The target is bacterial thioredoxin, a small protein that reduces disulfide bonds. The site covers the loops around its active-site tryptophan and neighbouring cysteine, together with a nearby acidic patch.

Target sequence: MSNTVKVTDDTFKAEVLESDVPVIVDFWATWCGPCLQIAPILEELAGEYAGKVKIAKLDSDENPAITAAYGVVSIPTLNFYSGGELVKSIVGGRPKRILVEEIDALLS

Starting binder, a nanobody: QVQLQESGGGLVQPGGSLRLSCAASGSDEKILAMGWYRQAPGKQREQVATIKSDGTTKYADSVKGRFTISRDNAKNTVYLQMNSLKPEDTAVYYCNAYINATAIYVRASWGQGTQVTVSS

This is the structural model for those sequences.
């Protein structure tokens, strides 16, 4: 089973903004090659940081309200939320070691 | 840089039909996906229909059986045939398109929208 959490326009508040741990939201789409390339990295990180960070996936085609609310026009975009607020945004895929650095910074 | 131009909106009675068009221009790059979205006053934007470059389509449940998305790849144009229109279909309809922008991301372009009003 996937280590990442599916979120939608309807579940975003509860799953992301009201989360007890920081949340990284991956804005993606099924036809987006770069999105698909980072998906296995996100699964690894979700397992490695279980209990410390939640990694959520939001399909941008199916969930235009949240996508528009955060101004996401390029995908993949990784938005980092802590305490109910957006604290960092990364546009485009990155190697795993860069994402590890960003997660560790978020948790420090 | 892709520019999108919607057309075909207007006022129509319940049960009527409209055909929306969205023409993409300003780039020879392959469009990966195109779609129609709508936003009614006081409501959030919602997906209506999408079509990928391979012809795969997806529809919101509320429009299945009434709306058909189609694409003319030679003209970089997407269409939305809207049949059996209801007052709840009243909204501004937006077209979007995703173009491969770099090896690490793709970027959306959005049209300015076209008004559809279903009213007696």
């Amino acid at each position: 089973m996937s280590n990442t959490v599916k979120v939608t326009d309807d579940t975003f508040k509860a799953e992301v903004l009201e989360s007890d741990v920081p949340v990284i939201v991956d804005f993606w789409a099924t036809w987006c090659g770069p999105c698909l390339q980072i998906a296995p990295i996100l699964e690894e990180l979700a397992g490695e940081y279980a209990g410390k960070v939640k990694i959520a996936k939001l399909d941008s085609d199916e969930n235009p309200a949240i996508t528009a609310a955060y101004g996401v026009v390029s995908i993949p975009t990784l938005n980092f939320y802590s305490g109910g607020e957006l604290v960092k945004s990364i546009v485009g895929g990155r190697p795993k070691r860069i994402l590890v650095e960003e997660i560790d910074a978020l948790l420090s | 840089q892709v520019q999108l131009q919607e057309s075909g909106g207007g006022l129509v009675q319940p049960g009527g039909s409209l055909r929306l068009s969205c023409a993409a221009s300003g780039s020879d790059e392959k469009i990966l996906a195109m779609g129609w979205y709508r936003q009614a006053p006081g409501k959030q934007r919602e997906q209506v229909a999408t079509i990928k470059s391979d012809g795969t389509t997806k529809y919101a449940d509320s429009v299945k059986g009434r709306f058909t998305i189609s694409r003319d790849n030679a003209k970089n144009t997407v269409y939305l045939q809207m049949n059996s229109l209801k007052p709840e279909d009243t909204a501004v309809y937006y077209c979007n398109a995703y173009i491969n922008a770099t090896a690490i991301y793709v970027r959306a372009s959005w049209g300015q929208g076209t008004q559809v009003t279903v009213s007696s």

Numbering is sequential along each chain, not by an antibody scheme. All structures and outcomes are computer predictions, and none has been confirmed by experiment.

At the start, the binder's CDR3 loop forms backbone hydrogen bonds with target Val73, Ile75 and Gly93. Side chains from all three CDRs surround target Trp31, while framework residues meet target Asp61, Pro64 and Ala65. Each trial changes the incumbent, the best binder so far, and its changes are kept only if it scores higher.

Trial 1. CDR1 Leu32 rests against target Trp31, and CDR3 Ala108 pairs its backbone with target Val73. What does L32Q/A108E do?

Result: Predicted affinity falls sharply. No reliable complex emerges, so contacts cannot show which of the two more polar side chains is responsible.

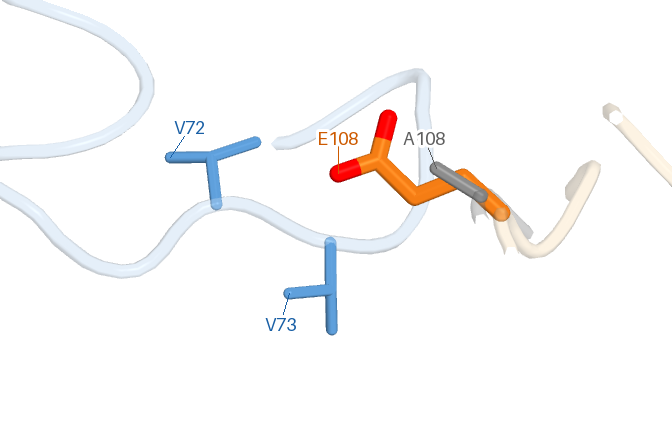
A108E beside target Val72 and Val73, with the old side chain gray, the new one orange and the target's residues blue. Dashes in these pictures mark polar contacts in a single prediction; the text goes by what most predictions agree on, which may be fewer bonds.

Trial 2. CDR2 Lys52 also touches target Trp31. How does K52A/A108D fare, shortening it and placing an acid by target Val73?

Result: It scores far below the incumbent, again without a dependable pose. Both trials so far put a negative charge at binder position 108, a plausible cause that neither isolates.

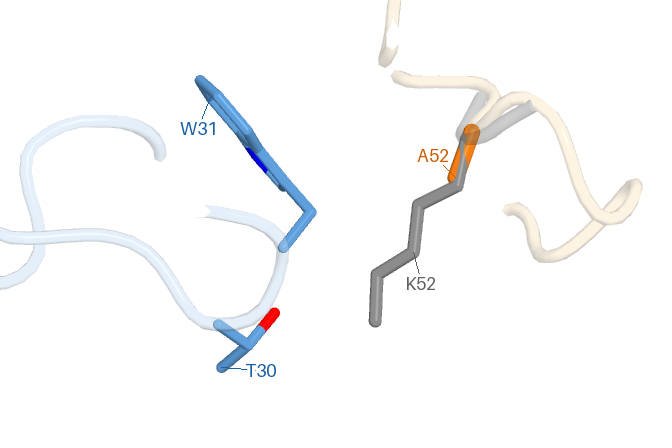
K52A near target Thr30 and Trp31, with the variant laid onto the earlier pose.

Trial 3. CDR2 Lys58 forms a salt bridge with target Glu62, while CDR3 Arg107 touches target Val73 and hydrogen-bonds to Ser74. What follows from K58R/R107G?

Result: The predicted loss is large. Arg58 keeps the bridge, but Gly107 hardly reaches the target, and binder Tyr98 and Val106 stop packing against target Ile75. Glycine's flexibility may loosen CDR3.

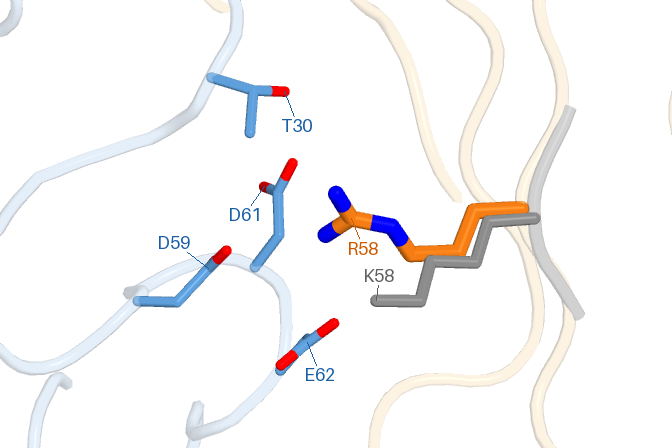
K58R with target Asp59, Asp61 and Glu62.

Trial 4. What if K58Y alone replaces the lysine paired with target Glu62?

Result: The change is predicted to weaken binding. Tyr58 finds no lasting partner, and contacts elsewhere shift. A positive charge probably suits this acidic patch better than a neutral ring.

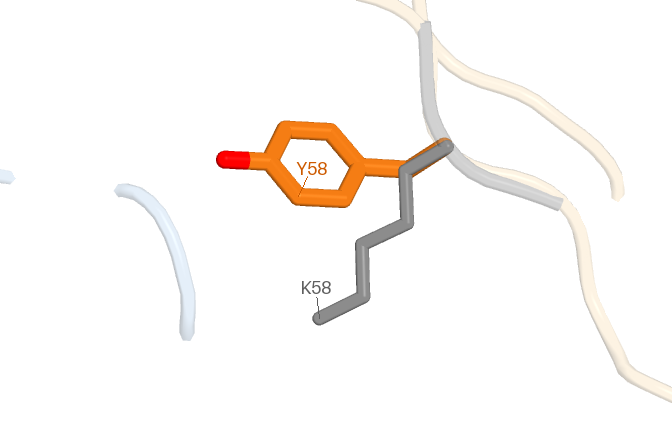
K58Y, with the old binder laid onto the new pose.

Trial 5. In CDR3, Tyr98 touches target Trp31 and Ile75, while Ile104 touches target Gly92 and bonds to the Gly93 backbone. How does Y98W/I104Y compare?

Result: Predicted affinity rises, and both changes are kept. Trp98 retains the old contacts, reaches target Ser60 and hydrogen-bonds to Asp61, whereas Tyr104 keeps only the backbone bond. The larger ring at 98 may fill its space better, though the changes are not separated here.

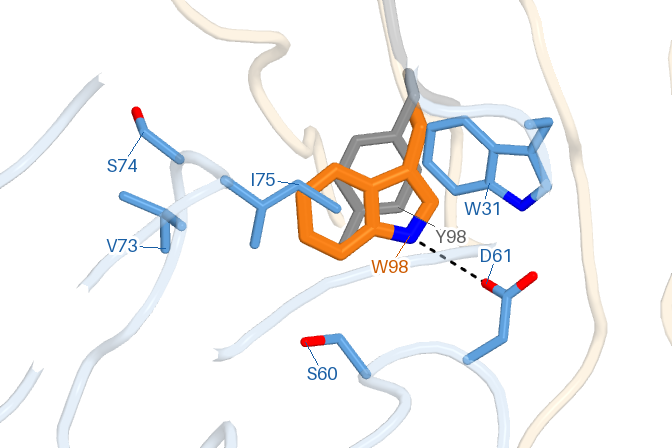
Y98W among target Trp31, Ser60, Asp61 and Ile75.

Trial 6. Binder Leu32 lies against target Trp31, and binder Tyr104 bonds to the target's Gly93 backbone. What comes of L32R/Y104W?

Result: The variant scores below the incumbent. Both interactions survive, and Trp104 adds packing against target Gly93, so the contacts do not explain the drop.

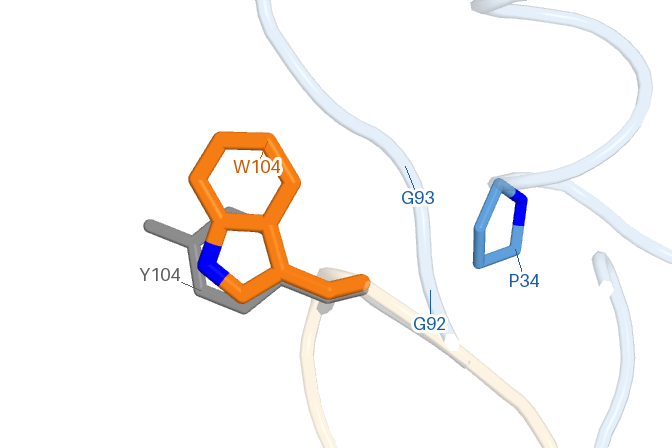
Y104W near target Pro34, Gly92 and Gly93.

Trial 7. CDR3 Tyr105 contacts target Ser74 and Val91, and Ala108 now packs against its backbone partner, target Val73. Where does Y105I/A108M land?

Result: Predicted affinity is essentially unchanged, and the incumbent stays. Ile105 adds target Gly92 and Met108 keeps alanine's contacts, while binder Trp98 loses its bond to target Asp61. The changes could each be neutral, or could cancel.

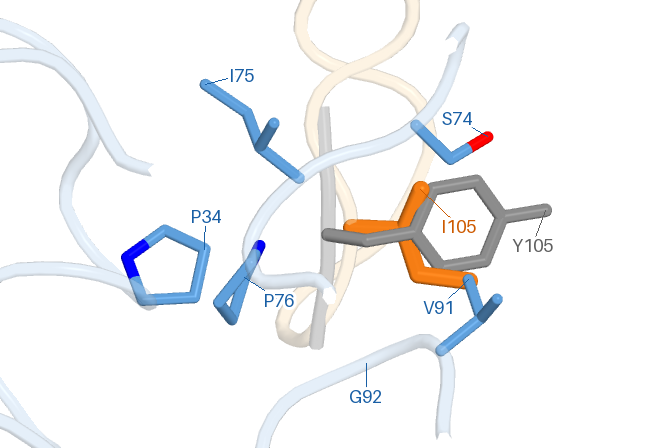
Y105I with target Ser74, Val91 and Gly92.

Trial 8. Binder Trp98 engages target Trp31, Ser60, Asp61 and Ile75, while binder Arg107 now only grazes target Val73 and Ser74. What is the effect of W98Y/R107A?

Result: The variant is predicted to bind more weakly. Tyr98 gives up target Ser60 and Asp61, the likelier cause, since Ala107 touches about as little as arginine does.

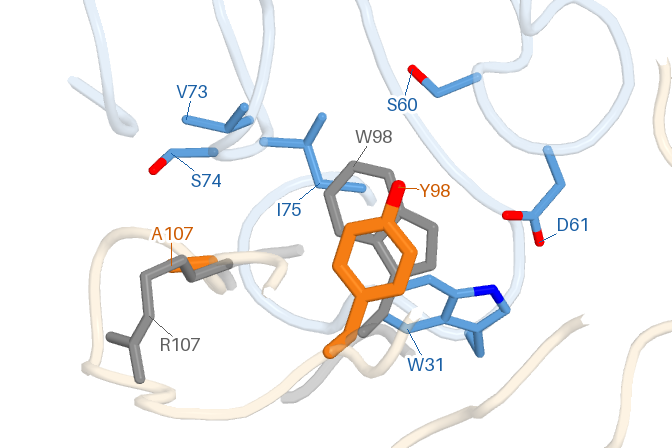
W98Y/R107A with target Trp31, Ser60, Asp61, Val73, Ser74 and Ile75.

Trial 9. CDR3 Ile99 has no consistent target contact, and Ala103 merely brushes target Pro34 and Gln37. What happens with I99W/A103P?

Result: A predicted gain makes this the incumbent. Trp99 still has no steady partner, and Pro103 only skims target Pro34. Proline may stiffen the loop in a useful shape, but the contacts offer no clear explanation.

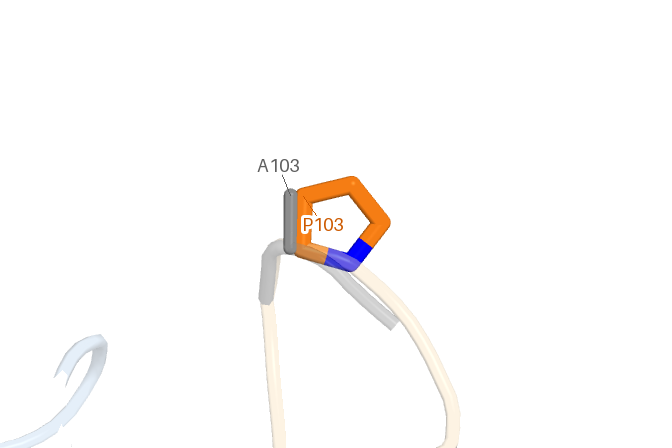
Close-up of A103P in the binder.

Trial 10. Binder Trp98 now touches target Trp31, Ser60, Val73, Ser74 and Ile75. How does W98Y fare alone?

Result: Predicted affinity falls. Tyrosine reaches only target Trp31 and Ile75. This isolates position 98 and suggests that tryptophan's broad surface matters even without the bond to target Asp61, which this incumbent lacks.

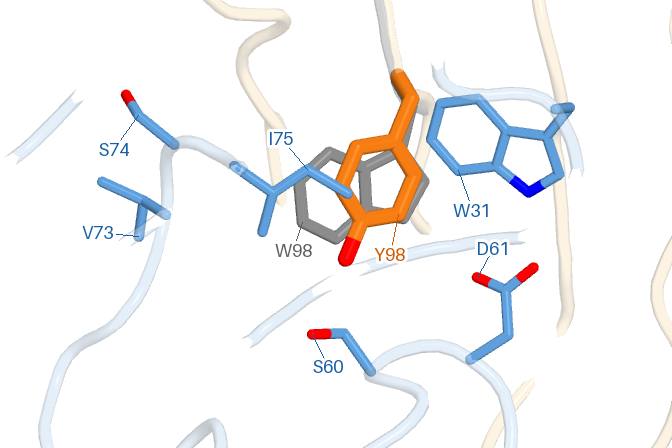
W98Y among target Trp31, Ser60, Val73, Ser74 and Ile75.

Trial 11. Binder Tyr105 sits against target Ser74, Val91 and Gly92. What does Y105I do by itself?

Result: It is predicted to strengthen binding and is carried forward. Ile105 touches the same residues, so a branched aliphatic side chain may simply fit them better. In trial 7, Met108 or the different loop background may mask that benefit.

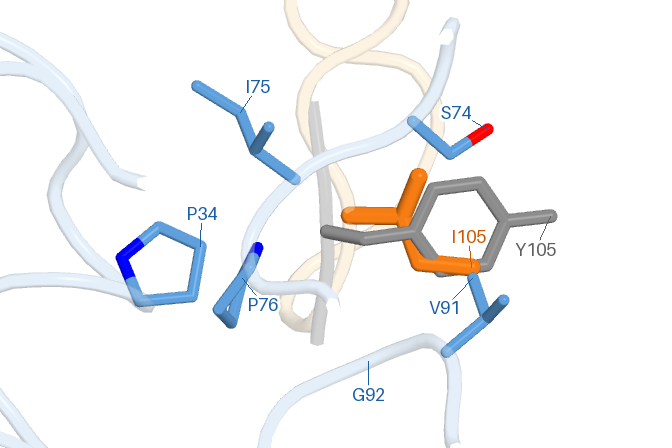
Y105I beside target Ser74, Val91 and Gly92.

Trial 12. CDR3 Val106 packs against target Cys32, Pro34 and Ile75, and Ala108 against target Val73. What about V106D/A108I?

Result: The pair scores far below the incumbent. The backbone bonds persist and Ile108 keeps alanine's contacts, but Asp106 trades packing with target Pro34 and Ile75 for Trp31. Burying a charge on this nonpolar surface is probably costly, although Ile108 may contribute.

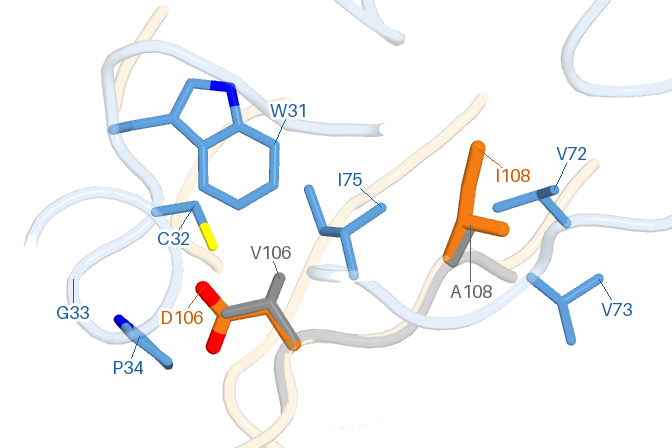
V106D/A108I with target Trp31, Cys32, Pro34, Val73 and Ile75.

Trial 13. CDR1 Asp28 makes no lasting target contact, and CDR2 Lys52 leans on target Trp31. How does D28I/K52T compare?

Result: The variant is predicted to bind more tightly and becomes the incumbent. Thr52 still touches target Trp31, and Ile28 gains no partner. A compact, uncharged neighbour may suit that ring, but the contacts single out neither change.

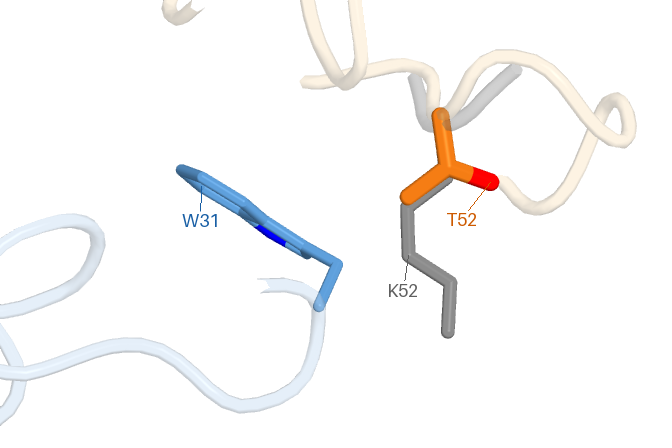
K52T next to target Trp31.

Trial 14. Binder Lys58 bridges to target Glu62, and binder Ile105 contacts target Ser74 and Val91. What follows from K58L/I105V?

Result: There is a predicted loss. Leu58 cannot form the salt bridge, and the shorter Val105 scarcely reaches the target. Either could account for it.

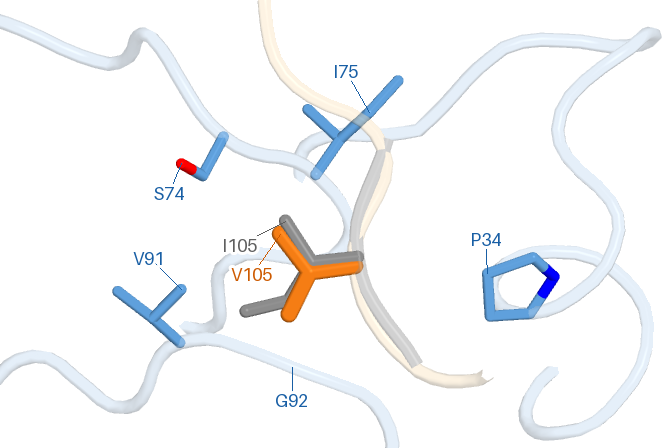
I105V near target Ser74, Val91 and Gly92.

Trial 15. What if I105H replaces the isoleucine lying against target Ser74 and Val91?

Result: It scores below the incumbent. His105 loses target Val91, and binder Val106 stops packing against target Pro34 and Ile75. The flat, polar ring seems to fit less well and unsettle its neighbour.

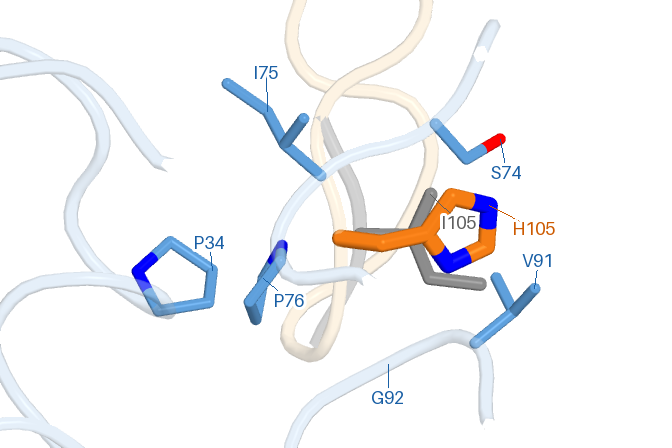
I105H with target Pro34, Ser74, Ile75 and Val91.

Trial 16. Binder Val106 sits among target Cys32, Pro34 and Ile75. What does V106Q do?

Result: Predicted affinity falls steeply. Gln106 keeps the backbone bond and touches target Trp31 and Pro34, but no longer packs against Cys32 or Ile75. Like aspartate in trial 12, it appears too polar for this spot, even without a charge.

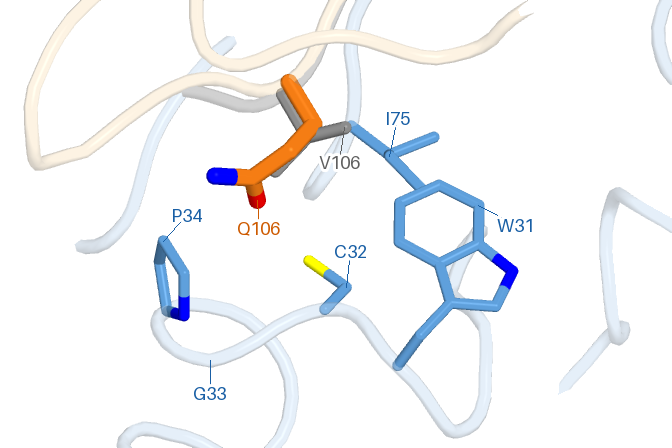
V106Q among target Trp31, Cys32, Pro34 and Ile75.

The best design carries D28I/K52T/Y98W/I99W/A103P/I104Y/Y105I and is predicted to bind far more tightly than the start.

Final sequence: QVQLQESGGGLVQPGGSLRLSCAASGSIEKILAMGWYRQAPGKQREQVATITSDGTTKYADSVKGRFTISRDNAKNTVYLQMNSLKPEDTAVYYCNAWWNATPYIVRASWGQGTQVTVSS

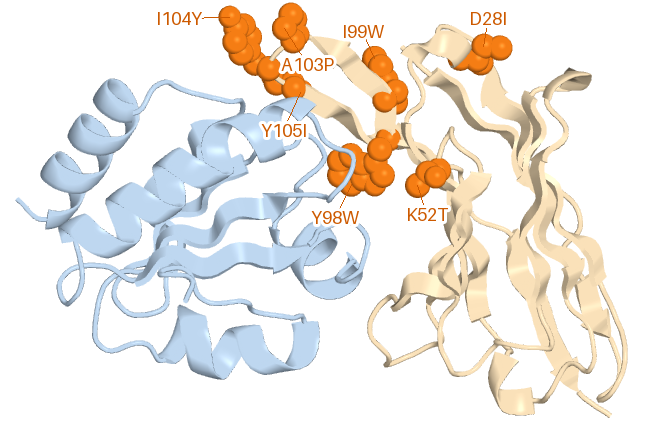
The final complex, with the target pale blue, the binder pale orange and the changed side chains as orange spheres.

The predictions favor a binder whose CDR3 backbone pairs with target Gly93, Ile75 and Val73 through positions 104, 106 and 108, supported by well-fitted nonpolar side chains. The clearest preferences are a broad tryptophan at 98 against target Trp31, Ser60 and Ile75, isoleucine at 105 against target Ser74 and Val91, and a small, hydrophobic valine at 106 against target Cys32, Pro34 and Ile75. They also favor a positive charge at 58, facing target Glu62. Binder Leu32, Ala33 and Thr52 flank target Trp31, and the unchanged framework covers target Asp61, Pro64 and Ala65. The retained changes at 28, 52, 99, 103 and 104 arrive in paired trials, so their individual worth is unknown.

The predictions argue against polar side chains at 105 or 106, a smaller ring at 98 and loss of the charge at 58. Paired trials also cast doubt on glycine at 107 and acids at 108.